Side-chain substitutions in a minibinder against PurS

The starting design was a 93-residue minibinder that set its first strand and its third helix against bacterial PurS, a subunit of phosphoribosylformylglycinamidine synthase.

The target sequence: MIKANVVVKLKKDVLDPQGKALKTALSNIGFHNINQIRQGKIFDIEMDETLSDIAEEELESICQNLLANPVIEDYDIKVQKSSS

The starting binder sequence: NNYDEKNSIKQMEAELEKTGEDELELEFELEFVSGETVEFEIEFESEEEYKAREKLMEILEELREEKGLTPNSMRWVMEVFATHMMLKDFIVQ

The two are predicted to dock like this:
Amino acid sequence: MIKANVVVKLKKDVLDPQGKALKTALSNIGFHNINQIRQGKIFDIEMDETLSDIAEEELESICQNLLANPVIEDYDIKVQKSSS
Amino acid sequence: NNYDEKNSIKQMEAELEKTGEDELELEFELEFVSGETVEFEIEFESEEEYKAREKLMEILEELREEKGLTPNSMRWVMEVFATHMMLKDFIVQ
Repeated sequence: MIKANVVVKLKKDVLDPQGKALKTALSNIGFHNINQIRQGKIFDIEMDETLSDIAEEELESICQNLLANPVIEDYDIKVQKSSS
Repeated sequence: NNYDEKNSIKQMEAELEKTGEDELELEFELEFVSGETVEFEIEFESEEEYKAREKLMEILEELREEKGLTPNSMRWVMEVFATHMMLKDFIVQ
């Protein structure tokens, strides 16, 4: 059993229209000290695999093909040591 | 089908504005990886968000057919739309 954590975020040069909407809404309800908000996604994944090199290759493919839009997003994969 | 199906959105801007007593306008500006830009707006009554969603889906289908808009890009536009609908009473006053 391998556990992994995947964080997906917009690339730095991609504008976040949802973050802009949130900032505007927060300003209108009294929070004027917010300069920027950017969203991301987090996936906690459990895999029926014992070899971390294989898991990392599979996770890379999963991110490229499904979890992230590689045109506008970056992702960071962390594979954790399993405690039995 | 052809290589135009890979024409993803690489940048998006959206703005929600009040245009009347109970009327809103959500404007999108999309920049595609091809370098093309598309601007459109959706006018709707605040109580009838479902009509705005239907108009948006019609526009996205046209972009799929004409510009090769990808499923991931359609999803991103719908997420931005949903966020603006969730926040509309806080964005417009």

The binder's strand ran beside the target's Asp13 to Pro17. Its helix lay along the target helix from Pro17 to Ile29, while its early turns reached a target loop at Asn69 and Ile72. All structures here were generated by a model, and every effect on binding was predicted from them, not measured.

The first candidate, Met12Glu/Leu87Val, sharply lowered predicted affinity. The binder's Met12 had rested on target Pro17, and its Leu87 on target Ala21, Leu22 and Ala25. Afterwards the binder could not be placed reliably. A charge against proline and a shorter, beta-branched residue in the helix were both plausible causes, and the starting design was kept.

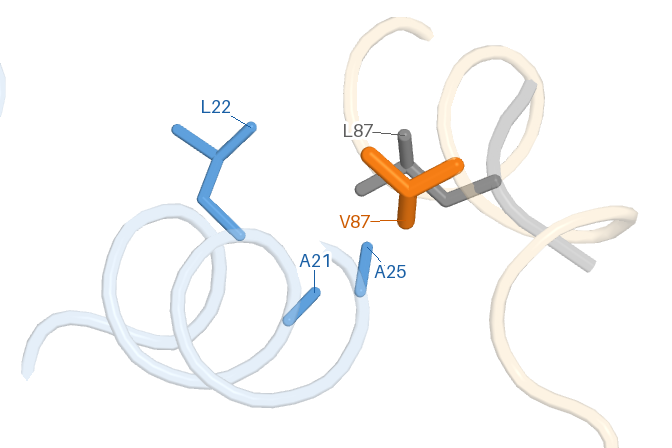
Leu87Val beside target Ala21, Leu22 and Ala25, with the old side chain gray, the new one orange and target residues blue. Each close-up shows one of several predicted models, with close polar atoms joined by dashes; some don't hold up in repeat predictions, and the text doesn't count them.

Lys10Ile, on the binder's first strand, left predicted affinity about the same. Lysine had only grazed target Val14, Val71 and Ile72, whereas isoleucine settled against Val71. That nonpolar contact apparently added little, and it was not adopted.

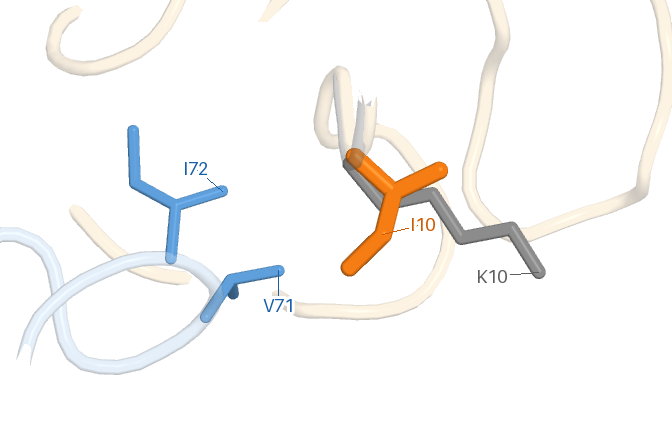
Lys10Ile with target Val71 and Ile72.

With Ala14Glu/Leu87Val, predicted affinity fell steeply, and no dependable bound arrangement emerged. The binder's Ala14 had been just within reach of target Pro17 and Lys20. Suspicion fell on Leu87Val, shared with the first candidate, although each pair also introduced a glutamate that could have done the damage.

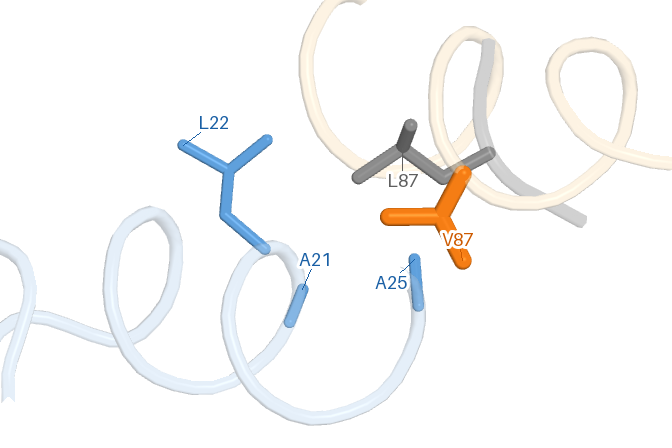
Leu87Val with target Ala21, Leu22 and Ala25.

Ile91Ser, at the end of the binder's third helix, reduced predicted affinity. Isoleucine had leaned on target Ala21 while its backbone hydrogen-bonded to target Asn28. Serine kept neither interaction and merely brushed Thr24, Ala25 and Asn28, suggesting that it was too small and polar to cover this face of the target helix.

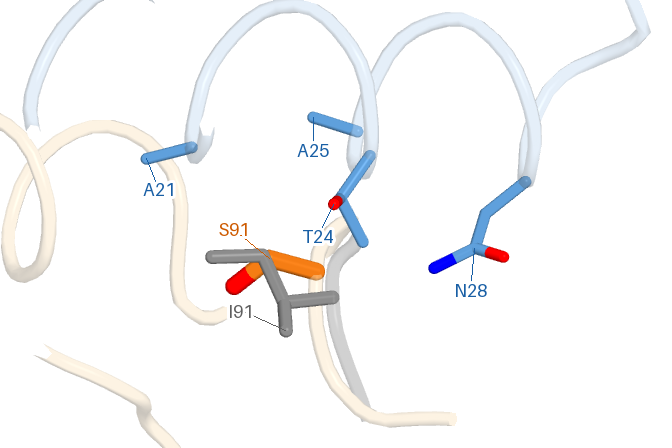
Ile91Ser with target Ala21, Thr24, Ala25 and Asn28.

His84Tyr, in the same binder helix, raised predicted affinity. Both rings lay against target Ala21, but with tyrosine present the backbone of binder Ala14 gained a hydrogen bond to target Lys20. The larger ring may have helped seat helix and strand together. This became the best design so far.

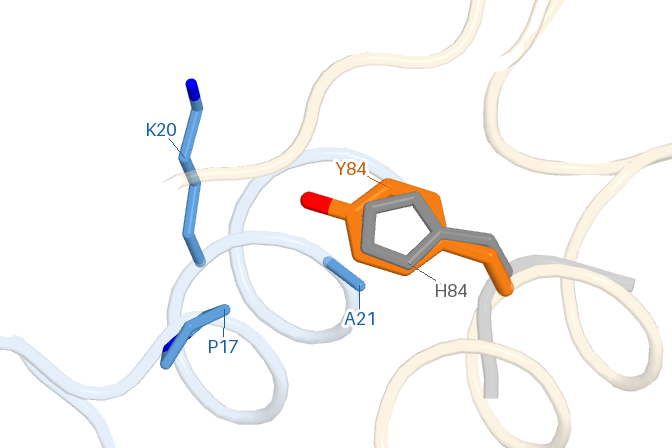
His84Tyr with target Pro17, Lys20 and Ala21.

Predicted affinity fell when Glu15Asp/Gln93Phe was added to that design. At binder position 15, either acid made only glancing contact with target Lys20. At the binder's tip, phenylalanine still touched target Asn28 but could not replace glutamine's hydrogen bond to that residue's backbone. The lost bond was a possible cause, though neither substitution was tried alone.

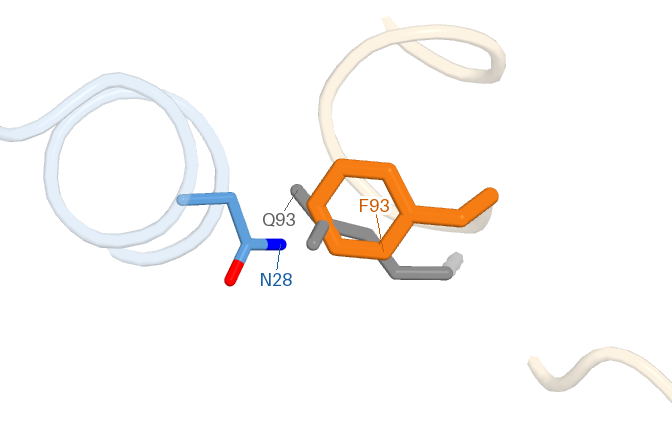
Gln93Phe with target Asn28.

Gln11Leu/Tyr84Lys brought a large fall in predicted affinity and left the binder's placement uncertain. Its Gln11 had hydrogen-bonded to the backbone of target Asp13 and Leu15, which a leucine side chain cannot do, and had touched Val14. Lysine meanwhile replaced the ring over target Ala21 with a flexible, charged chain. Either change could have unsettled the interface.

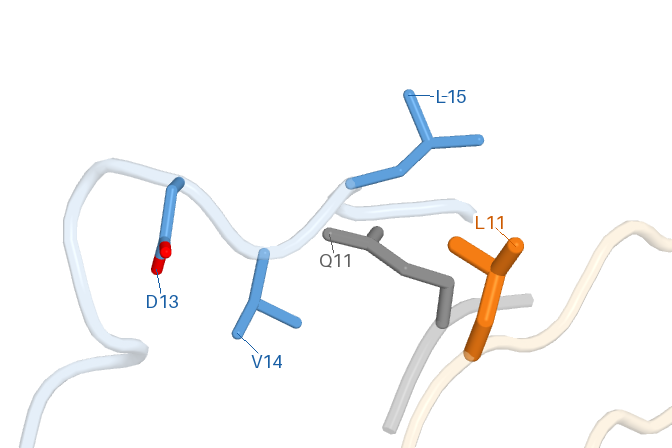
Gln11Leu with target Asp13, Val14 and Leu15.

Val80Thr, in the middle of the binder's third helix, cut predicted affinity severely. Valine had fitted against target Pro17 and Gln18, and with threonine there was no convincing complex. The two side chains have nearly the same shape, with a hydroxyl replacing a methyl, so the likely problem was burying a polar group without a partner.

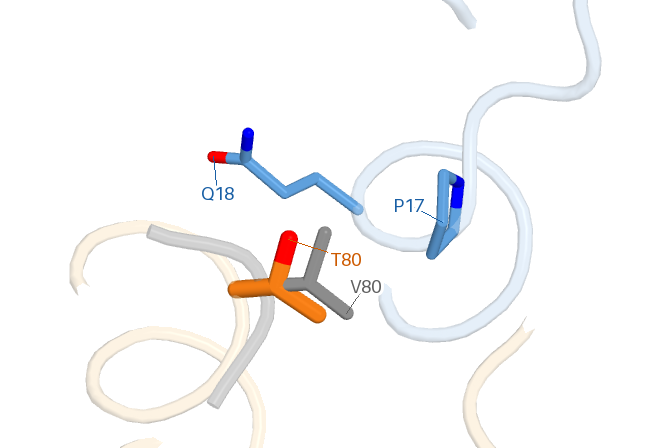
Val80Thr with target Pro17 and Gln18.

With Pro71Phe/Ser73Asp, at the start of that helix, predicted affinity rose. Proline had made no lasting contact with the target, whereas phenylalanine reached target Leu66. Serine had skimmed target Asn69, and aspartate made no consistent contact. The new hydrophobic pairing was the more visible explanation, but aspartate can also stabilize the first turn of a helix, so credit could not be assigned. Both were carried forward.

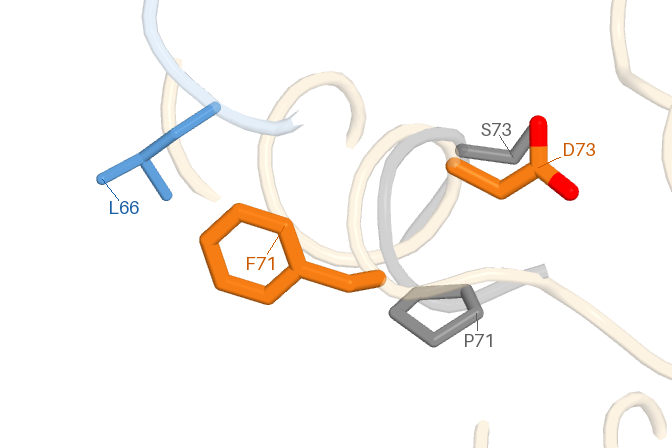
Pro71Phe/Ser73Asp with target Leu66.

Ala14Val, on the binder's first strand, increased predicted affinity. Its backbone hydrogen bond to target Lys20 remained, while binder Glu15 gained a salt bridge to that lysine and binder Tyr84 a hydrogen bond to the backbone of target Pro17. Valine favors strand geometry and may have steadied this part of the interface. It joined the best design so far.

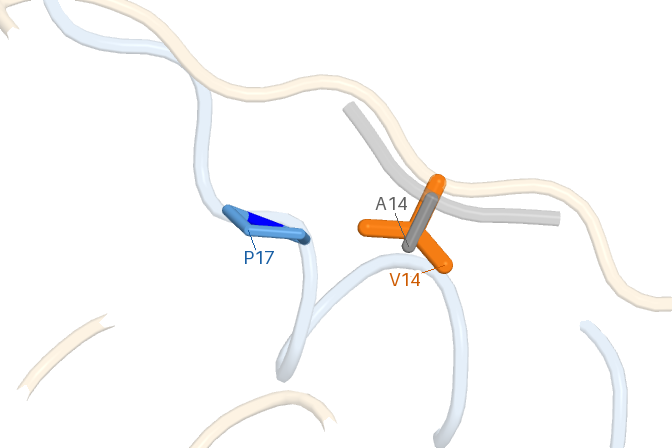
Ala14Val with target Pro17.

Val80Leu sent predicted affinity far down. Leucine still met target Pro17 and Gln18, but the binder's Met12 and Trp76 both lost their hold on Pro17, even as its Val14 came into contact with it. The extra bulk probably crowded these neighbors away. Together with the threonine result, this suggested a site sensitive to both size and polarity.

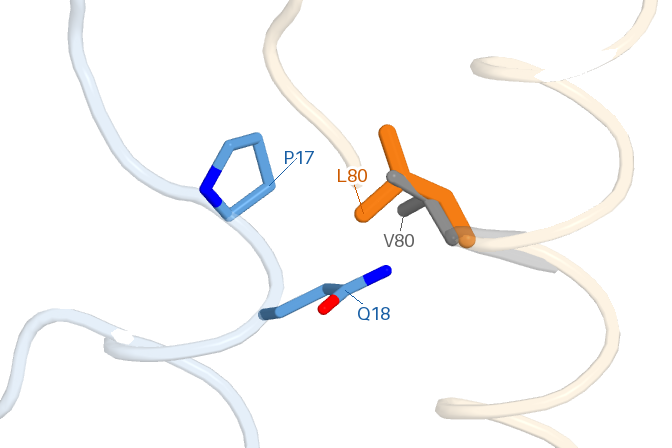
Val80Leu with target Pro17 and Gln18.

After Arg75Gly, predicted affinity dropped heavily. The binder's arginine had sat near the like charge of target Lys41, but it had also hydrogen-bonded to the backbone of target Leu66. Glycine made no lasting contact, and the packing of binder Phe71 on target Leu66 and binder Asn72 on target Asn69 disappeared too. These losses, perhaps with a loosened helix, seemed to outweigh any relief from repulsion.

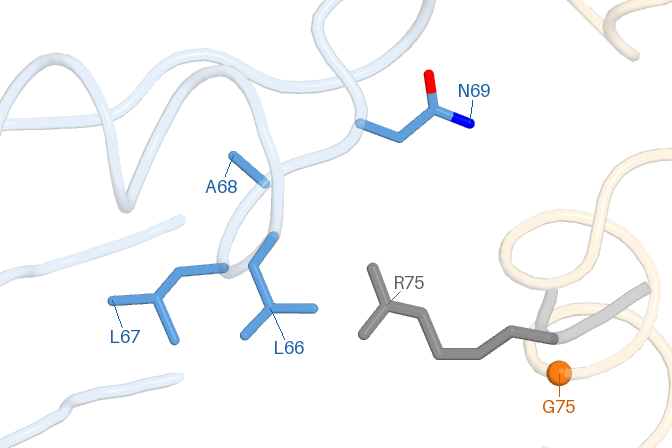
Arg75Gly with target Leu66, Leu67, Ala68 and Asn69.

Glu27Lys/Glu43Lys made no appreciable difference to predicted affinity. These positions, on the binder's second and third strands, did not engage the target with either charge. Elsewhere, binder Tyr84 gained packing on target Pro17 and binder Glu15 lost its salt bridge to target Lys20. The pair was not retained.

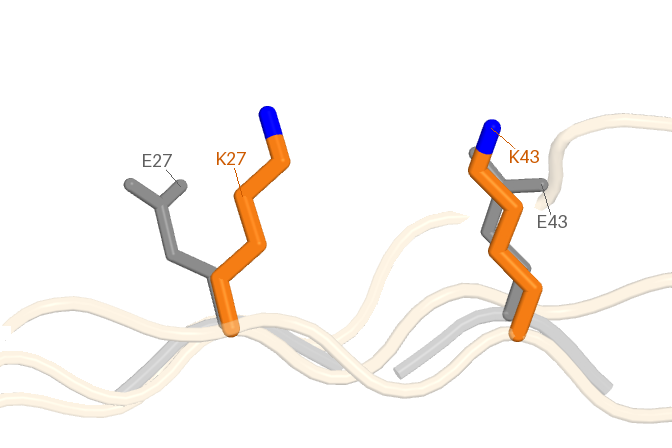
Glu27Lys/Glu43Lys, with no target residue near enough to be drawn.

Met12Trp greatly reduced predicted affinity. The binder's flexible methionine had lain against target Pro17, and with tryptophan no reliable binding position was found. A large, rigid ring probably could not fit around a proline already shared with binder Trp76 and Val80.

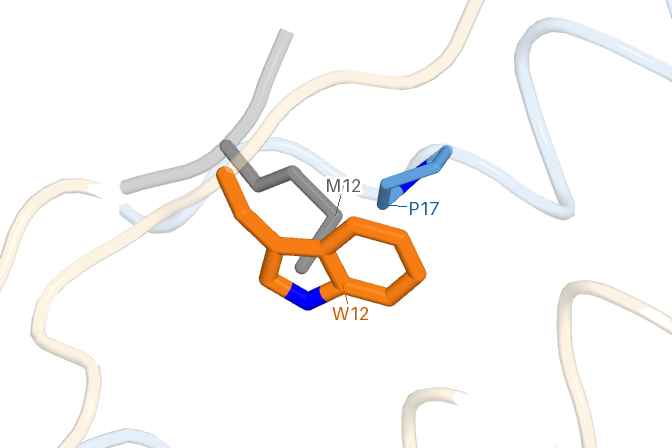
Met12Trp with target Pro17.

Arg75Ser lowered predicted affinity, though less than glycine had. The hydrogen bond to target Leu66 vanished again, along with binder Phe71's contact there, but binder Asn72 stayed on target Asn69. Both results fitted the idea that arginine's long reach secured this end of the helix, with glycine's flexibility costing something more.

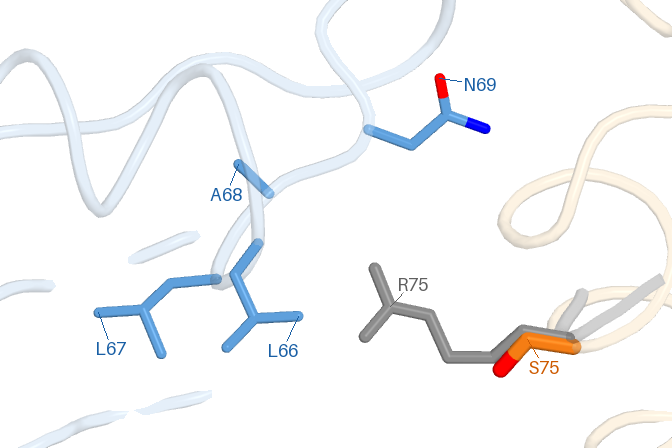
Arg75Ser with target Leu66, Leu67, Ala68 and Asn69.

For Glu15Tyr/Leu87Met, predicted affinity went down. Tyrosine gave up the salt bridge to target Lys20. Where leucine had nestled against target Ala21 and Leu22, methionine only grazed Leu22 and Ala25. The salt bridge had been lost at no net cost in Glu27Lys/Glu43Lys, which hinted that the looser packing mattered more, without proving it.

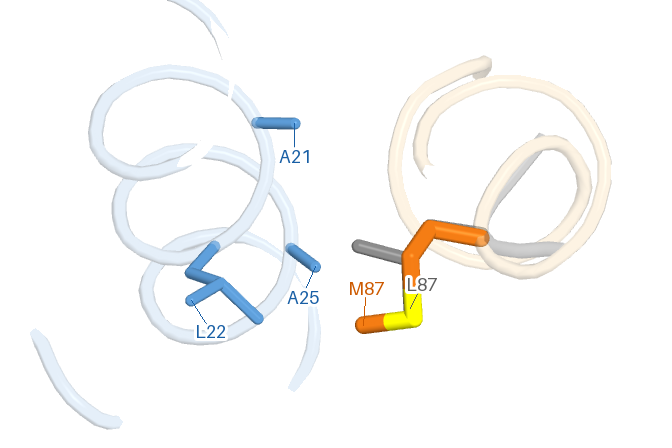
Leu87Met with target Ala21, Leu22 and Ala25.

Predicted affinity held about level with Tyr84Phe. The binder's ring stayed on target Ala21, while removing the hydroxyl removed the hydrogen bond to the backbone of target Pro17. The ring therefore seemed to matter more than the bond. Tyrosine was kept.

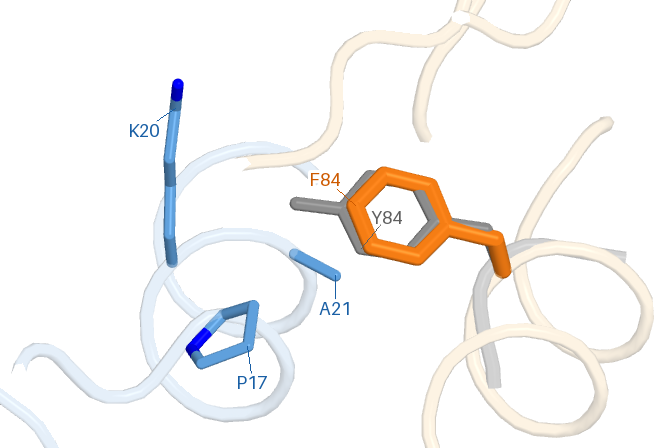
Tyr84Phe with target Pro17, Lys20 and Ala21.

Glu13Ile, on the binder's first strand, left predicted affinity essentially unchanged and was not taken forward. Both side chains rested against target Leu15, so glutamate's carbon chain may already have supplied the useful nonpolar contact.

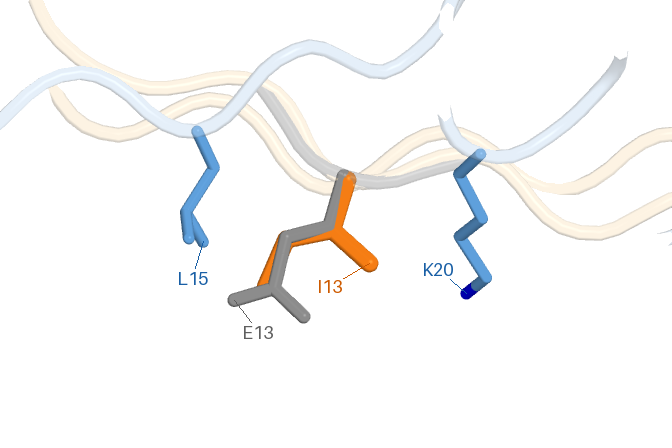
Glu13Ile with target Leu15 and Lys20.

With Val92Leu, in the binder's tail, predicted affinity stayed much as it was. Either residue only brushed target Asn28, leaving little for a longer side chain to gain, and binder Ile91 lost contact with target Thr24 at no evident cost. Valine remained.

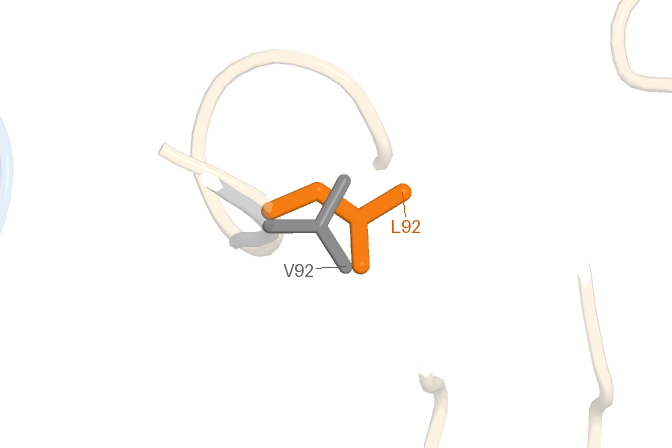
Val92Leu, with no target residue near enough to be drawn.

The best design overall thus carried Ala14Val/Pro71Phe/Ser73Asp/His84Tyr. Its predicted affinity was far above that of the starting design, and its interface was modelled with confidence.

The final binder sequence: NNYDEKNSIKQMEVELEKTGEDELELEFELEFVSGETVEFEIEFESEEEYKAREKLMEILEELREEKGLTFNDMRWVMEVFATYMMLKDFIVQ

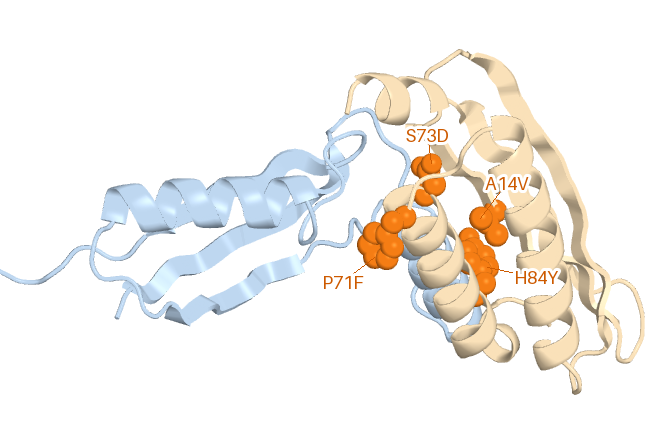
The final complex, with the target pale blue, the binder pale orange and side chains that differ from the start shown as orange spheres.

For this target, the predictions favored a closely fitted nonpolar cluster around target Pro17, formed by binder Met12, Trp76 and Val80. Along the binder's strand they favored valine at position 14, in a design where Gln11 hydrogen-bonded to the target backbone. Against the target helix they favored a six-membered aromatic ring at binder position 84, hydrophobic bulk at 91 and probably leucine at 87, although that residue was never changed alone. At target Leu66 they favored the long hydrogen-bond donor Arg75 on the binder, together with the Phe71 and Asp73 pair.

Substitutions at binder positions 10, 13, 27, 43 and 92 made little predicted difference. The changes to avoid, according to the predictions, were extra bulk at 12 or 80, a polar group at 80, and small side chains at 75 or 91.